# A helical minibinder against a YokE-like PH domain

The target, a YokE-like PH domain-containing protein from Bacillales: MRNEQDALSLVRASLKEDEEVRQSLFGTVHLPFMSARRKRKGLLVATNQRLAFYTQQFGTETFEPYDYKEIDAVETRHHYAHGQQVVVQQDGQEQILSAIESANIFDCVNFIQQKI

The starting binder, 68 residues long: MSERERERERAARDLYEEVRGALRRAPPEGRLAVYEEGRDLLSDNLSERDMRAVMALLYRELARLAAQ

Structure prediction before any mutation:
Amino acid sequence: MRNEQDALSLVRASLKEDEEVRQSLFGTVHLPFMSARRKRKGLLVATNQRLAFYTQQFGTETFEPYDYKEIDAVETRHHYAHGQQVVVQQDGQEQILSAIESANIFDCVNFIQQKI
Amino acid sequence: MSERERERERAARDLYEEVRGALRRAPPEGRLAVYEEGRDLLSDNLSERDMRAVMALLYRELARLAAQ
């Protein structure tokens, strides 16, 4: 999955029929593993219904949705190794999209903050 | 060996096996694309030195698959 447009096309299959993407950011998704997080190219999508992290690697997809009411906070962060990040706090966990080059980070974060 | 070094080695091994498995599943005409996708994955997760070492092993795997 090489770019945001490809990722947006692919994520449609994981969304509900009446679900509409309102904001999206393309970057590096941090996935939890036993000993360390793994990083894969993917999307943070904010829809009219929920937030989701989406990745696809070698044909295998991950789709991690979060109802807006489950989200405690969303913030931006700059990391010396990972660049610009959006960090979503939920259930005591951090869900991270990093290395974001999109110009709409502020708009996306504002949208999510209005929904939580 | 430190815990951080052990974690780096485990990450490199896990990623190697993931890409290797994808290469073995791919049809011959798709293997180069898998190899390139694997390079991008490794670059996001490993140091440049470790990524290069793993890519060398994957290249040998690619050659072995082509020879059978």

The target site combines a positively charged strand, Arg38 to Lys41, with Gln57 and the loop residue Phe58. Phe33, Met34 and Ser35 lie alongside. The binder meets the site with its first two helices.

All structures here are models, so read every effect on binding as a prediction. Each trial changes the binder and compares it with the reference, the best design so far.

## Where the helices meet the site

Trial 1. Binder Val34 rests on target Phe58, while Asn45 hydrogen-bonds to the backbone of target Lys39. What follows from changing valine 34 to tryptophan and asparagine 45 to leucine?

Prediction: Binding is sharply reduced, and no reliable complex emerges. Tryptophan may crowd Phe58, and leucine's side chain cannot hydrogen-bond. Either could be responsible.

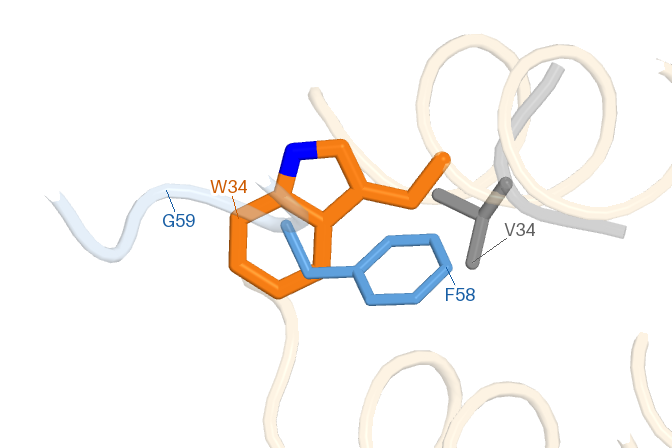
Valine 34 to tryptophan near target Phe58 and Gly59, with the old side chain gray, the new one orange and target residues blue. Only one of the repeated predictions is pictured each time, with dashes for its possible hydrogen bonds; only those that persist from model to model count as bonds in the text.

Trial 2. Binder Asp14 forms a salt bridge with target Arg38, and Asp40 has no lasting target contact. What if we change aspartate 14 to glutamate and aspartate 40 to glutamate?

Prediction: This design is predicted to bind better and becomes the reference. Glu14 keeps the bridge, while Glu40 stays clear of the target. Extra reach at 14 may ease the pairing, though glutamate also suits helices better than aspartate at both positions.

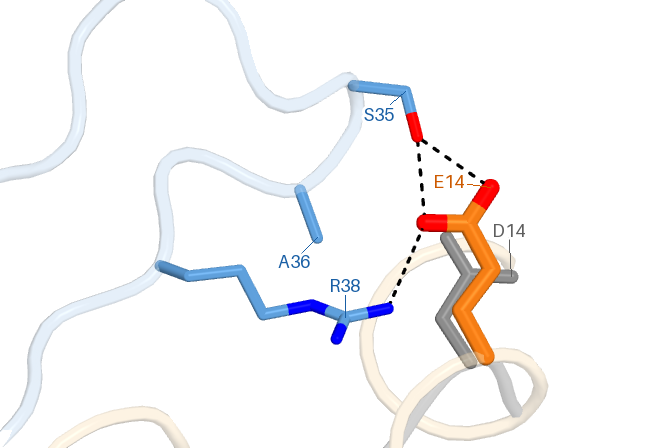
Aspartate 14 to glutamate near target Ser35, Ala36 and Arg38.

Trial 3. Binder Ala11 makes no regular target contact, and Ala22 sits against target Phe58. What is the effect of alanine 11 to phenylalanine with alanine 22 to leucine?

Prediction: The pair is predicted to be very harmful, leaving the binder's placement uncertain. Both changes add bulk, possibly more than the first helix can fit against the target.

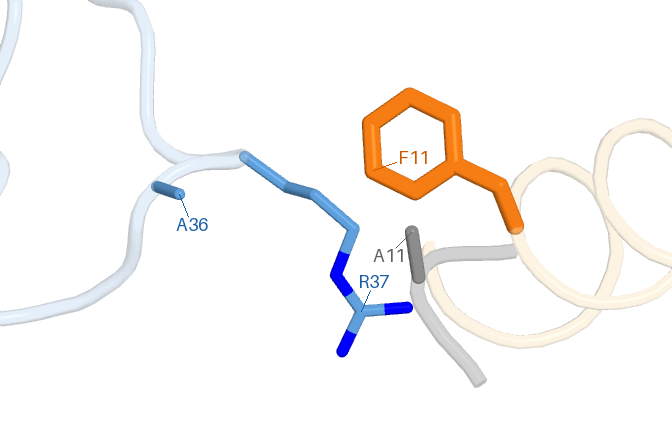
Alanine 11 to phenylalanine near target Ala36 and Arg37.

Trial 4. Binder Leu15 touches target Arg38, and Leu41 lies against target Arg40, Gln57 and Phe58. How does the design respond to leucine 15 to tyrosine and leucine 41 to threonine?

Prediction: It is predicted to bind far worse, with no dependable binding position. Threonine is shorter and more polar, and probably cannot cover the same surface. Tyrosine's bulk may contribute too.

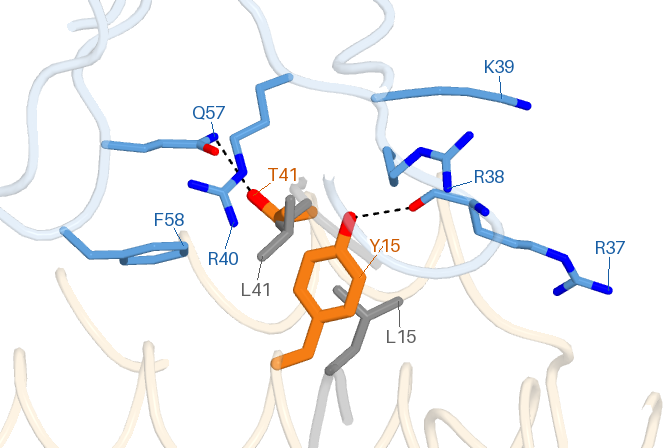
Leucine 41 to threonine and leucine 15 to tyrosine near target Arg38, Arg40, Gln57 and Phe58.

## Along the charged strand

Trial 5. Binder Asp44 makes a salt bridge with target Lys41. Asn45 touches target Arg38 and Lys39, bonding to the latter's backbone. What comes of aspartate 44 to tyrosine and asparagine 45 to glutamate?

Prediction: These changes are predicted to diminish binding greatly, and the model finds no convincing complex. Glutamate complements the strand's charge, but lacks asparagine's ability to donate a hydrogen bond. Tyrosine may also fit poorly.

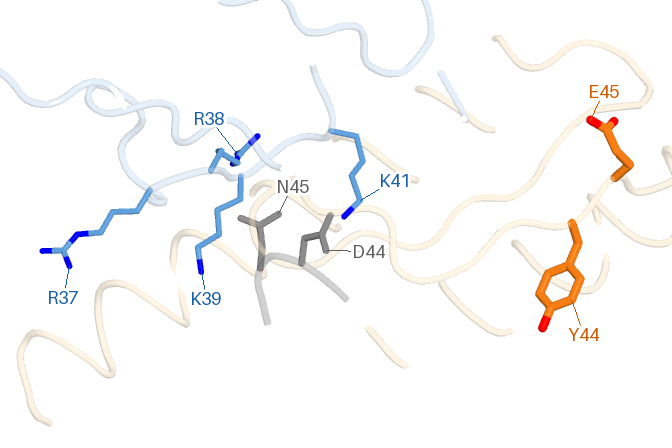
Asparagine 45 to glutamate and aspartate 44 to tyrosine, placed on the reference pose near target Arg38, Lys39 and Lys41.

Trial 6. Binder Leu15 contacts target Arg38, while Glu18 pairs with target Arg40 and touches Phe58. What happens with leucine 15 to isoleucine and glutamate 18 to aspartate?

Prediction: Binding is greatly reduced, and the binder has no clear docking position. Aspartate may be too short to serve both partners, and isoleucine branches closer to the backbone than leucine. Similar chemistry need not mean a similar fit.

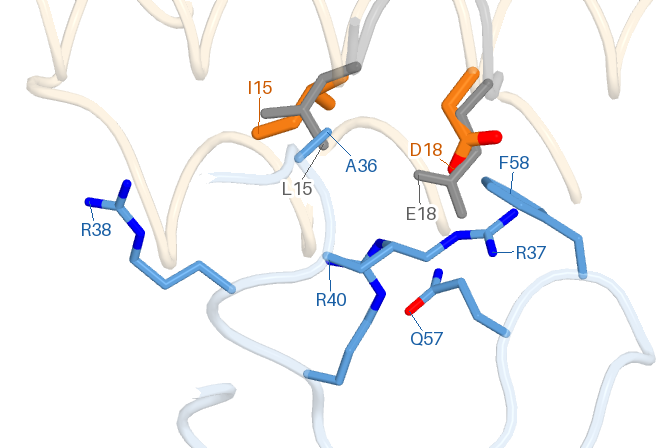
Glutamate 18 to aspartate and leucine 15 to isoleucine near target Arg38, Arg40 and Phe58.

Trial 7. Binder Asp44 and Asn45 hold target Lys41 and the Lys39 backbone, respectively. How do aspartate 44 to glycine and asparagine 45 to aspartate fare?

Prediction: They are predicted to be highly harmful, giving no trustworthy complex. Glycine removes a side chain and may loosen the helix. Aspartate keeps asparagine's shape but loses its hydrogen-bond donor.

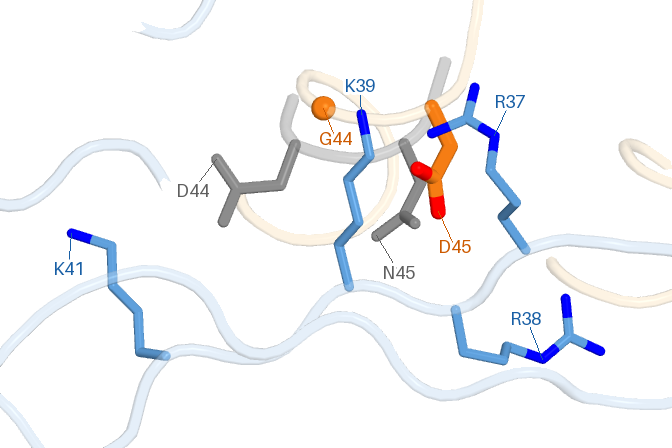
Asparagine 45 to aspartate and aspartate 44 to glycine near target Arg38, Lys39 and Lys41.

## Around Gln57 and Phe58

Trial 8. Binder Leu15 leans on target Arg38. Glu37 touches target Phe58 and hydrogen-bonds to its backbone and to Gln57. What do leucine 15 to phenylalanine and glutamate 37 to arginine do?

Prediction: The variant is predicted to bind much worse. Phe15 still meets Arg38 and binder Arg37 still meets Phe58, but both hydrogen bonds disappear, as does the bridge from binder Asp44 to target Lys41. Arginine's side chain cannot accept hydrogen bonds as glutamate's does, which may explain the loss.

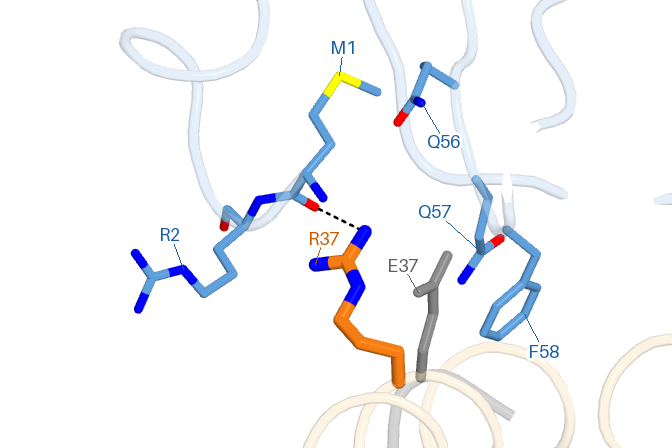
Glutamate 37 to arginine near target Gln56, Gln57 and Phe58.

Trial 9. Binder Glu37 and Asn45 hydrogen-bond to the target backbone at Phe58 and Lys39, respectively. What results from glutamate 37 to tryptophan and asparagine 45 to tyrosine?

Prediction: Binding falls steeply, and no placement is well supported. Large rings are unlikely to reproduce the geometry of either bond.

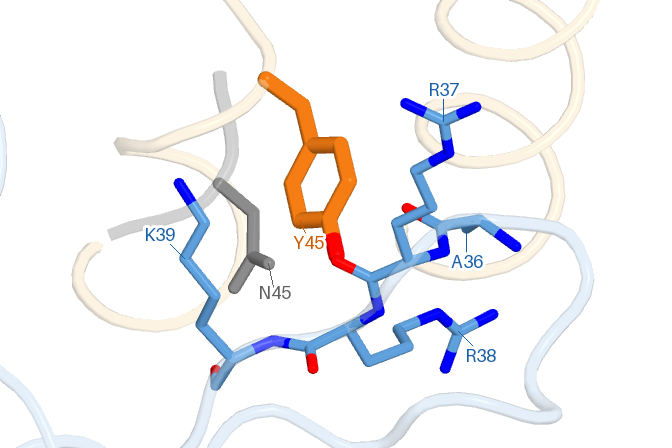
Asparagine 45 to tyrosine, placed on the reference pose near target Arg38 and Lys39.

Trial 10. Binder Glu18 pairs with target Arg40, and Glu37 bonds to target Gln57 and Phe58. What if we change glutamate 18 to lysine and glutamate 37 to glutamine?

Prediction: The pair is predicted to diminish binding severely, leaving the complex unresolved. Lysine would face a like charge in Arg40. That alone might suffice, so glutamine's effect remains unknown.

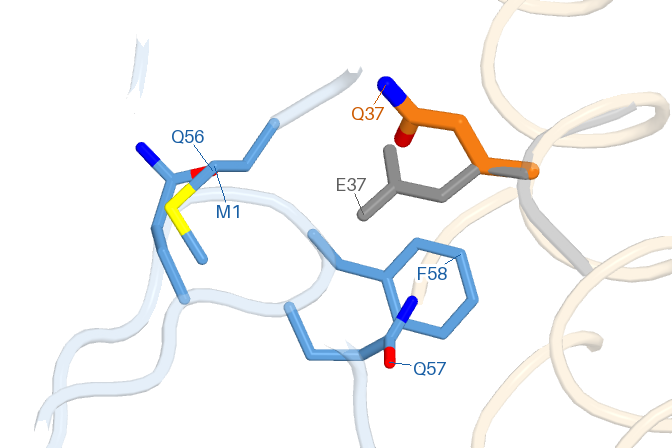
Glutamate 37 to glutamine, placed on the reference pose near target Gln57 and Phe58.

Trial 11. Binder Val19 touches target Phe58, while Ser43 has no consistent target partner. What is the effect of valine 19 to isoleucine and serine 43 to alanine?

Prediction: Binding is improved, and both changes enter the reference. Ile19 keeps the Phe58 contact, and its extra carbon may fill space beside the ring. Ala43 remains off the interface but could steady the helix, so the credit cannot be assigned.

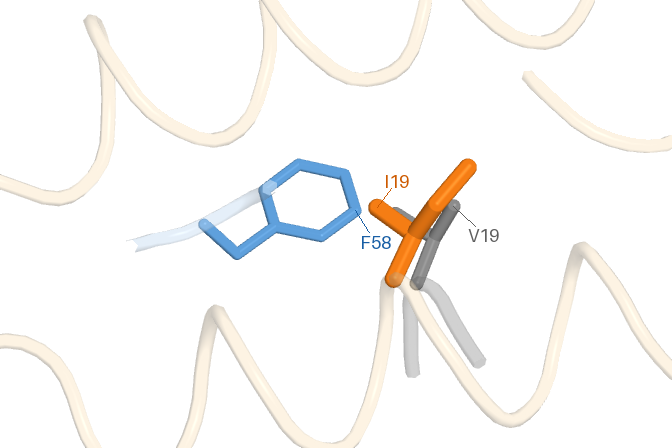
Valine 19 to isoleucine beside target Phe58.

Trial 12. Binder Leu32 has no persistent target contact, and Asp44 bridges to target Lys41. What follows from leucine 32 to arginine and aspartate 44 to leucine?

Prediction: The changes are predicted to boost binding, and both carry forward. Leu44 gives up the bridge and lies across target Lys39, Arg40 and Lys41. Binder Glu14 also gains contact with target Ser35. Lysine and arginine have long hydrocarbon stems, which leucine may cover well. Arg32 stays away from the target, though an indirect benefit is possible.

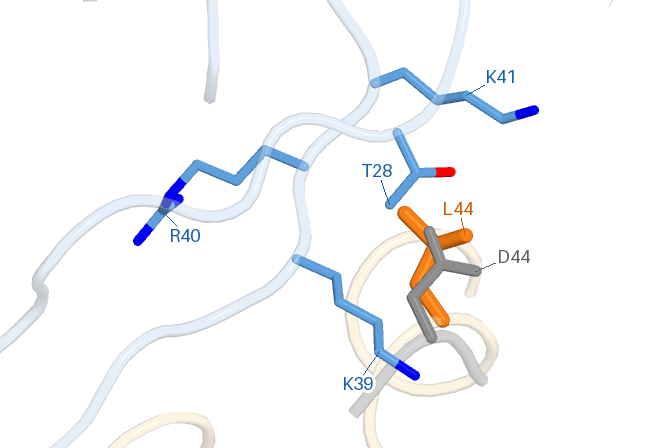
Aspartate 44 to leucine near target Thr28, Lys39, Arg40 and Lys41.

Trial 13. Binder Glu37 bonds to target Gln57 and Phe58, and Gly38 just grazes Phe58. How do glutamate 37 to methionine and glycine 38 to phenylalanine perform?

Prediction: They are predicted to be very harmful, and the binder docks differently. Met37 touches Phe58 without the hydrogen bonds, and Phe38 finds no stable target contact. Lost bonds or added bulk could drive the shift.

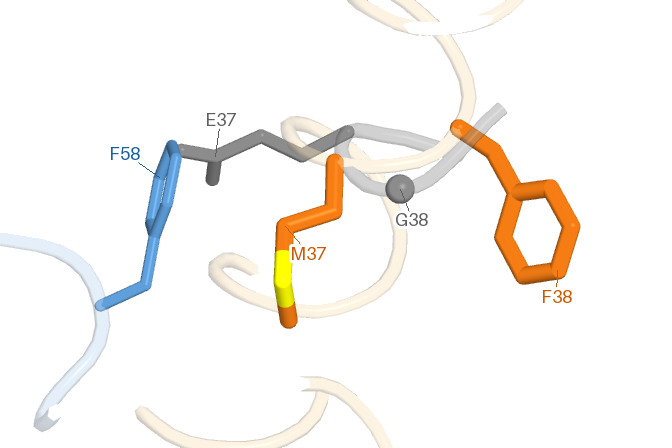
Glutamate 37 to methionine and glycine 38 to phenylalanine near target Phe58, with the old binder overlaid.

Trial 14. Binder Ile19 and Glu37 both contact target Phe58. What happens with isoleucine 19 to phenylalanine and glutamate 37 to threonine?

Prediction: Binding is strongly reduced, with no credible docked arrangement. Threonine is probably too short for glutamate's hydrogen bonds, and phenylalanine may overfill the space that isoleucine fits.

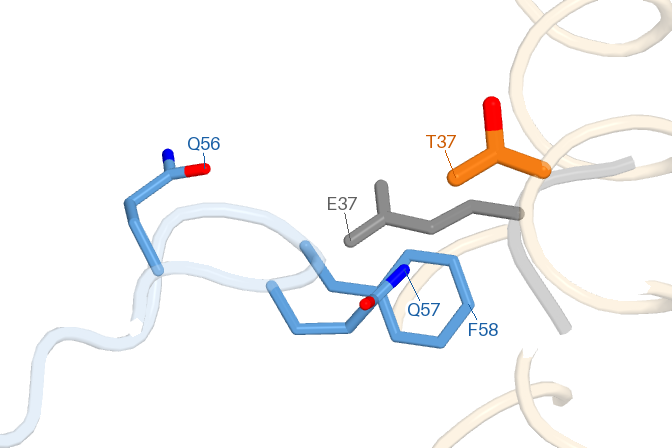
Glutamate 37 to threonine near target Gln56, Gln57 and Phe58.

## At the Met34 and Ser35 loop

Trial 15. Binder Glu14 now touches target Met34, hydrogen-bonds to the side chain and backbone of Ser35, and pairs with Arg38. Binder Asn45 bonds to target Lys39. What comes of glutamate 14 to isoleucine and asparagine 45 to leucine?

Prediction: The design is predicted to bind far worse, and its position cannot be pinned down. Neither hydrocarbon side chain can replace those polar links, a likely cause.

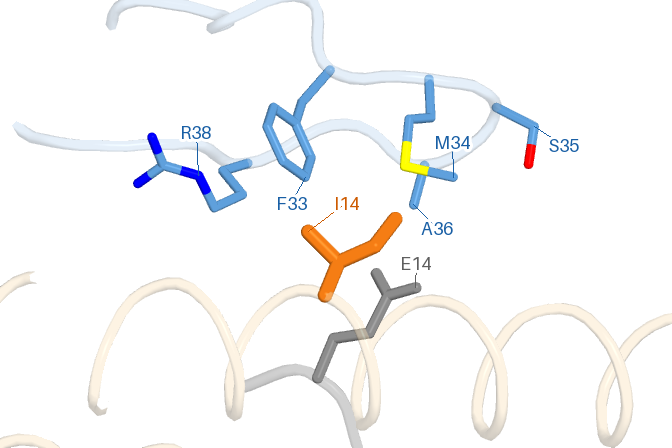
Glutamate 14 to isoleucine near target Met34, Ser35 and Arg38.

Trial 16. Binder Glu14 links to target Ser35 and Arg38, and Ala22 meets target Phe58. What do glutamate 14 to phenylalanine and alanine 22 to leucine do?

Prediction: Binding drops heavily. Phe14 touches target Phe33 instead, and binder Glu18 picks up a bridge to Arg38. Leu22 contacts Phe58, but binder Glu18 and Ile19 lose that ring. Binder Glu37 touches target Gln57 without its former hydrogen bond. Leucine may push neighbors off Phe58, compounding the lost links at 14.

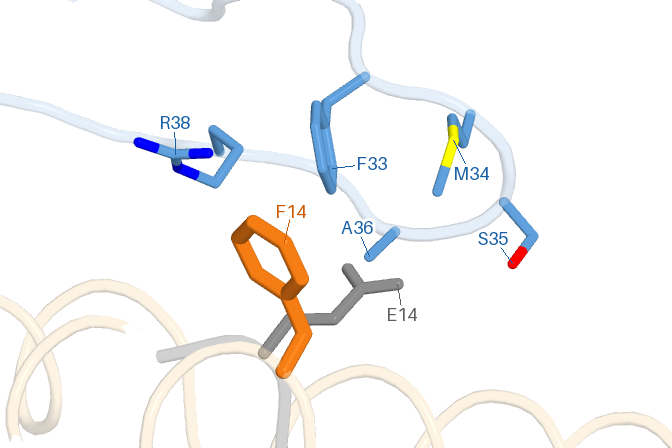
Glutamate 14 to phenylalanine near target Phe33, Ser35 and Arg38.

Trial 17. Binder Glu14 and Glu18 pair with target Arg38 and Arg40, and Glu18 also touches target Phe33 and Phe58. What results from glutamate 14 to arginine and glutamate 18 to valine?

Prediction: The pair is predicted to diminish binding greatly. Arg14 retains only target Met34, and Val18 only Phe58. Binder Asn45 gains contact with target Arg38, but Glu37 loses its bond to Gln57. Removing both salt bridges and adding positive charge probably explains the drop.

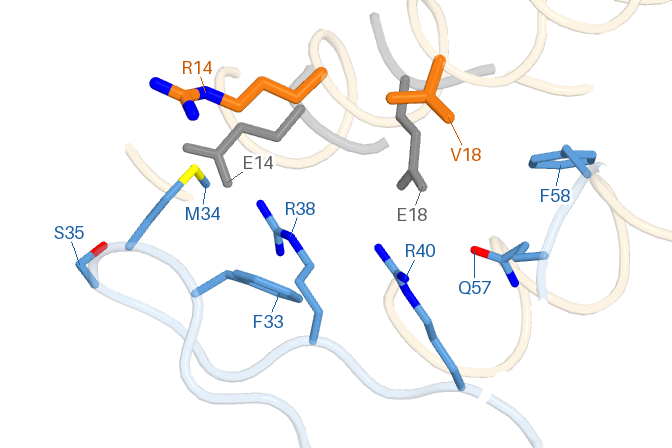
Glutamate 14 to arginine and glutamate 18 to valine near target Met34, Arg38, Arg40 and Phe58.

## What the target asks of a binder

The best design comes from trial 12: MSERERERERAARELYEEIRGALRRAPPEGRRAVYEEGRELLALNLSERDMRAVMALLYRELARLAAQ

It carries Glu14, Ile19, Arg32, Glu40, Ala43 and Leu44, and is predicted to bind far better than the starting binder, with a confidently modeled interface.

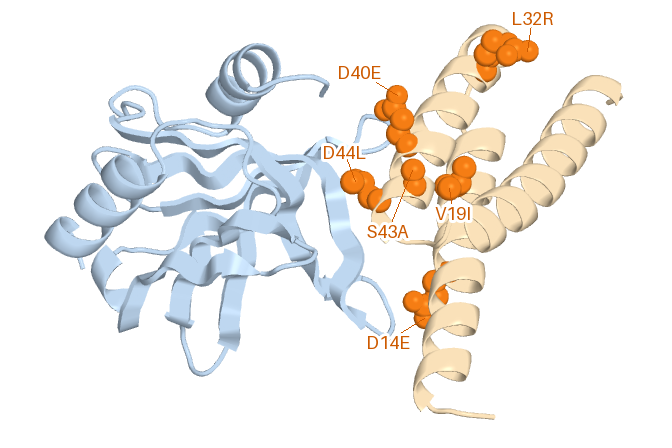
The whole complex, with the target pale blue, the binder pale orange and side chains that differ from the start as orange spheres.

Since changes came in pairs, lessons about single positions are inferences. The predictions favor glutamates at binder positions 14 and 18, facing target Arg38 and Arg40. They also favor Glu37 and Asn45, which hydrogen-bond to the target backbone at Phe58 and Lys39.

Around target Phe58, they favor small or medium hydrocarbon side chains: binder Ile19, Ala22, Val34 and Leu41. Leucine at 44 appears to suit the stems of the target's charged strand, even at the cost of a salt bridge.

The predictions argue against adding large rings at this interface, shortening binder residue 18 or 41, replacing the hydrogen-bonding side chains at 37 and 45, or putting positive charge at 14 or 18.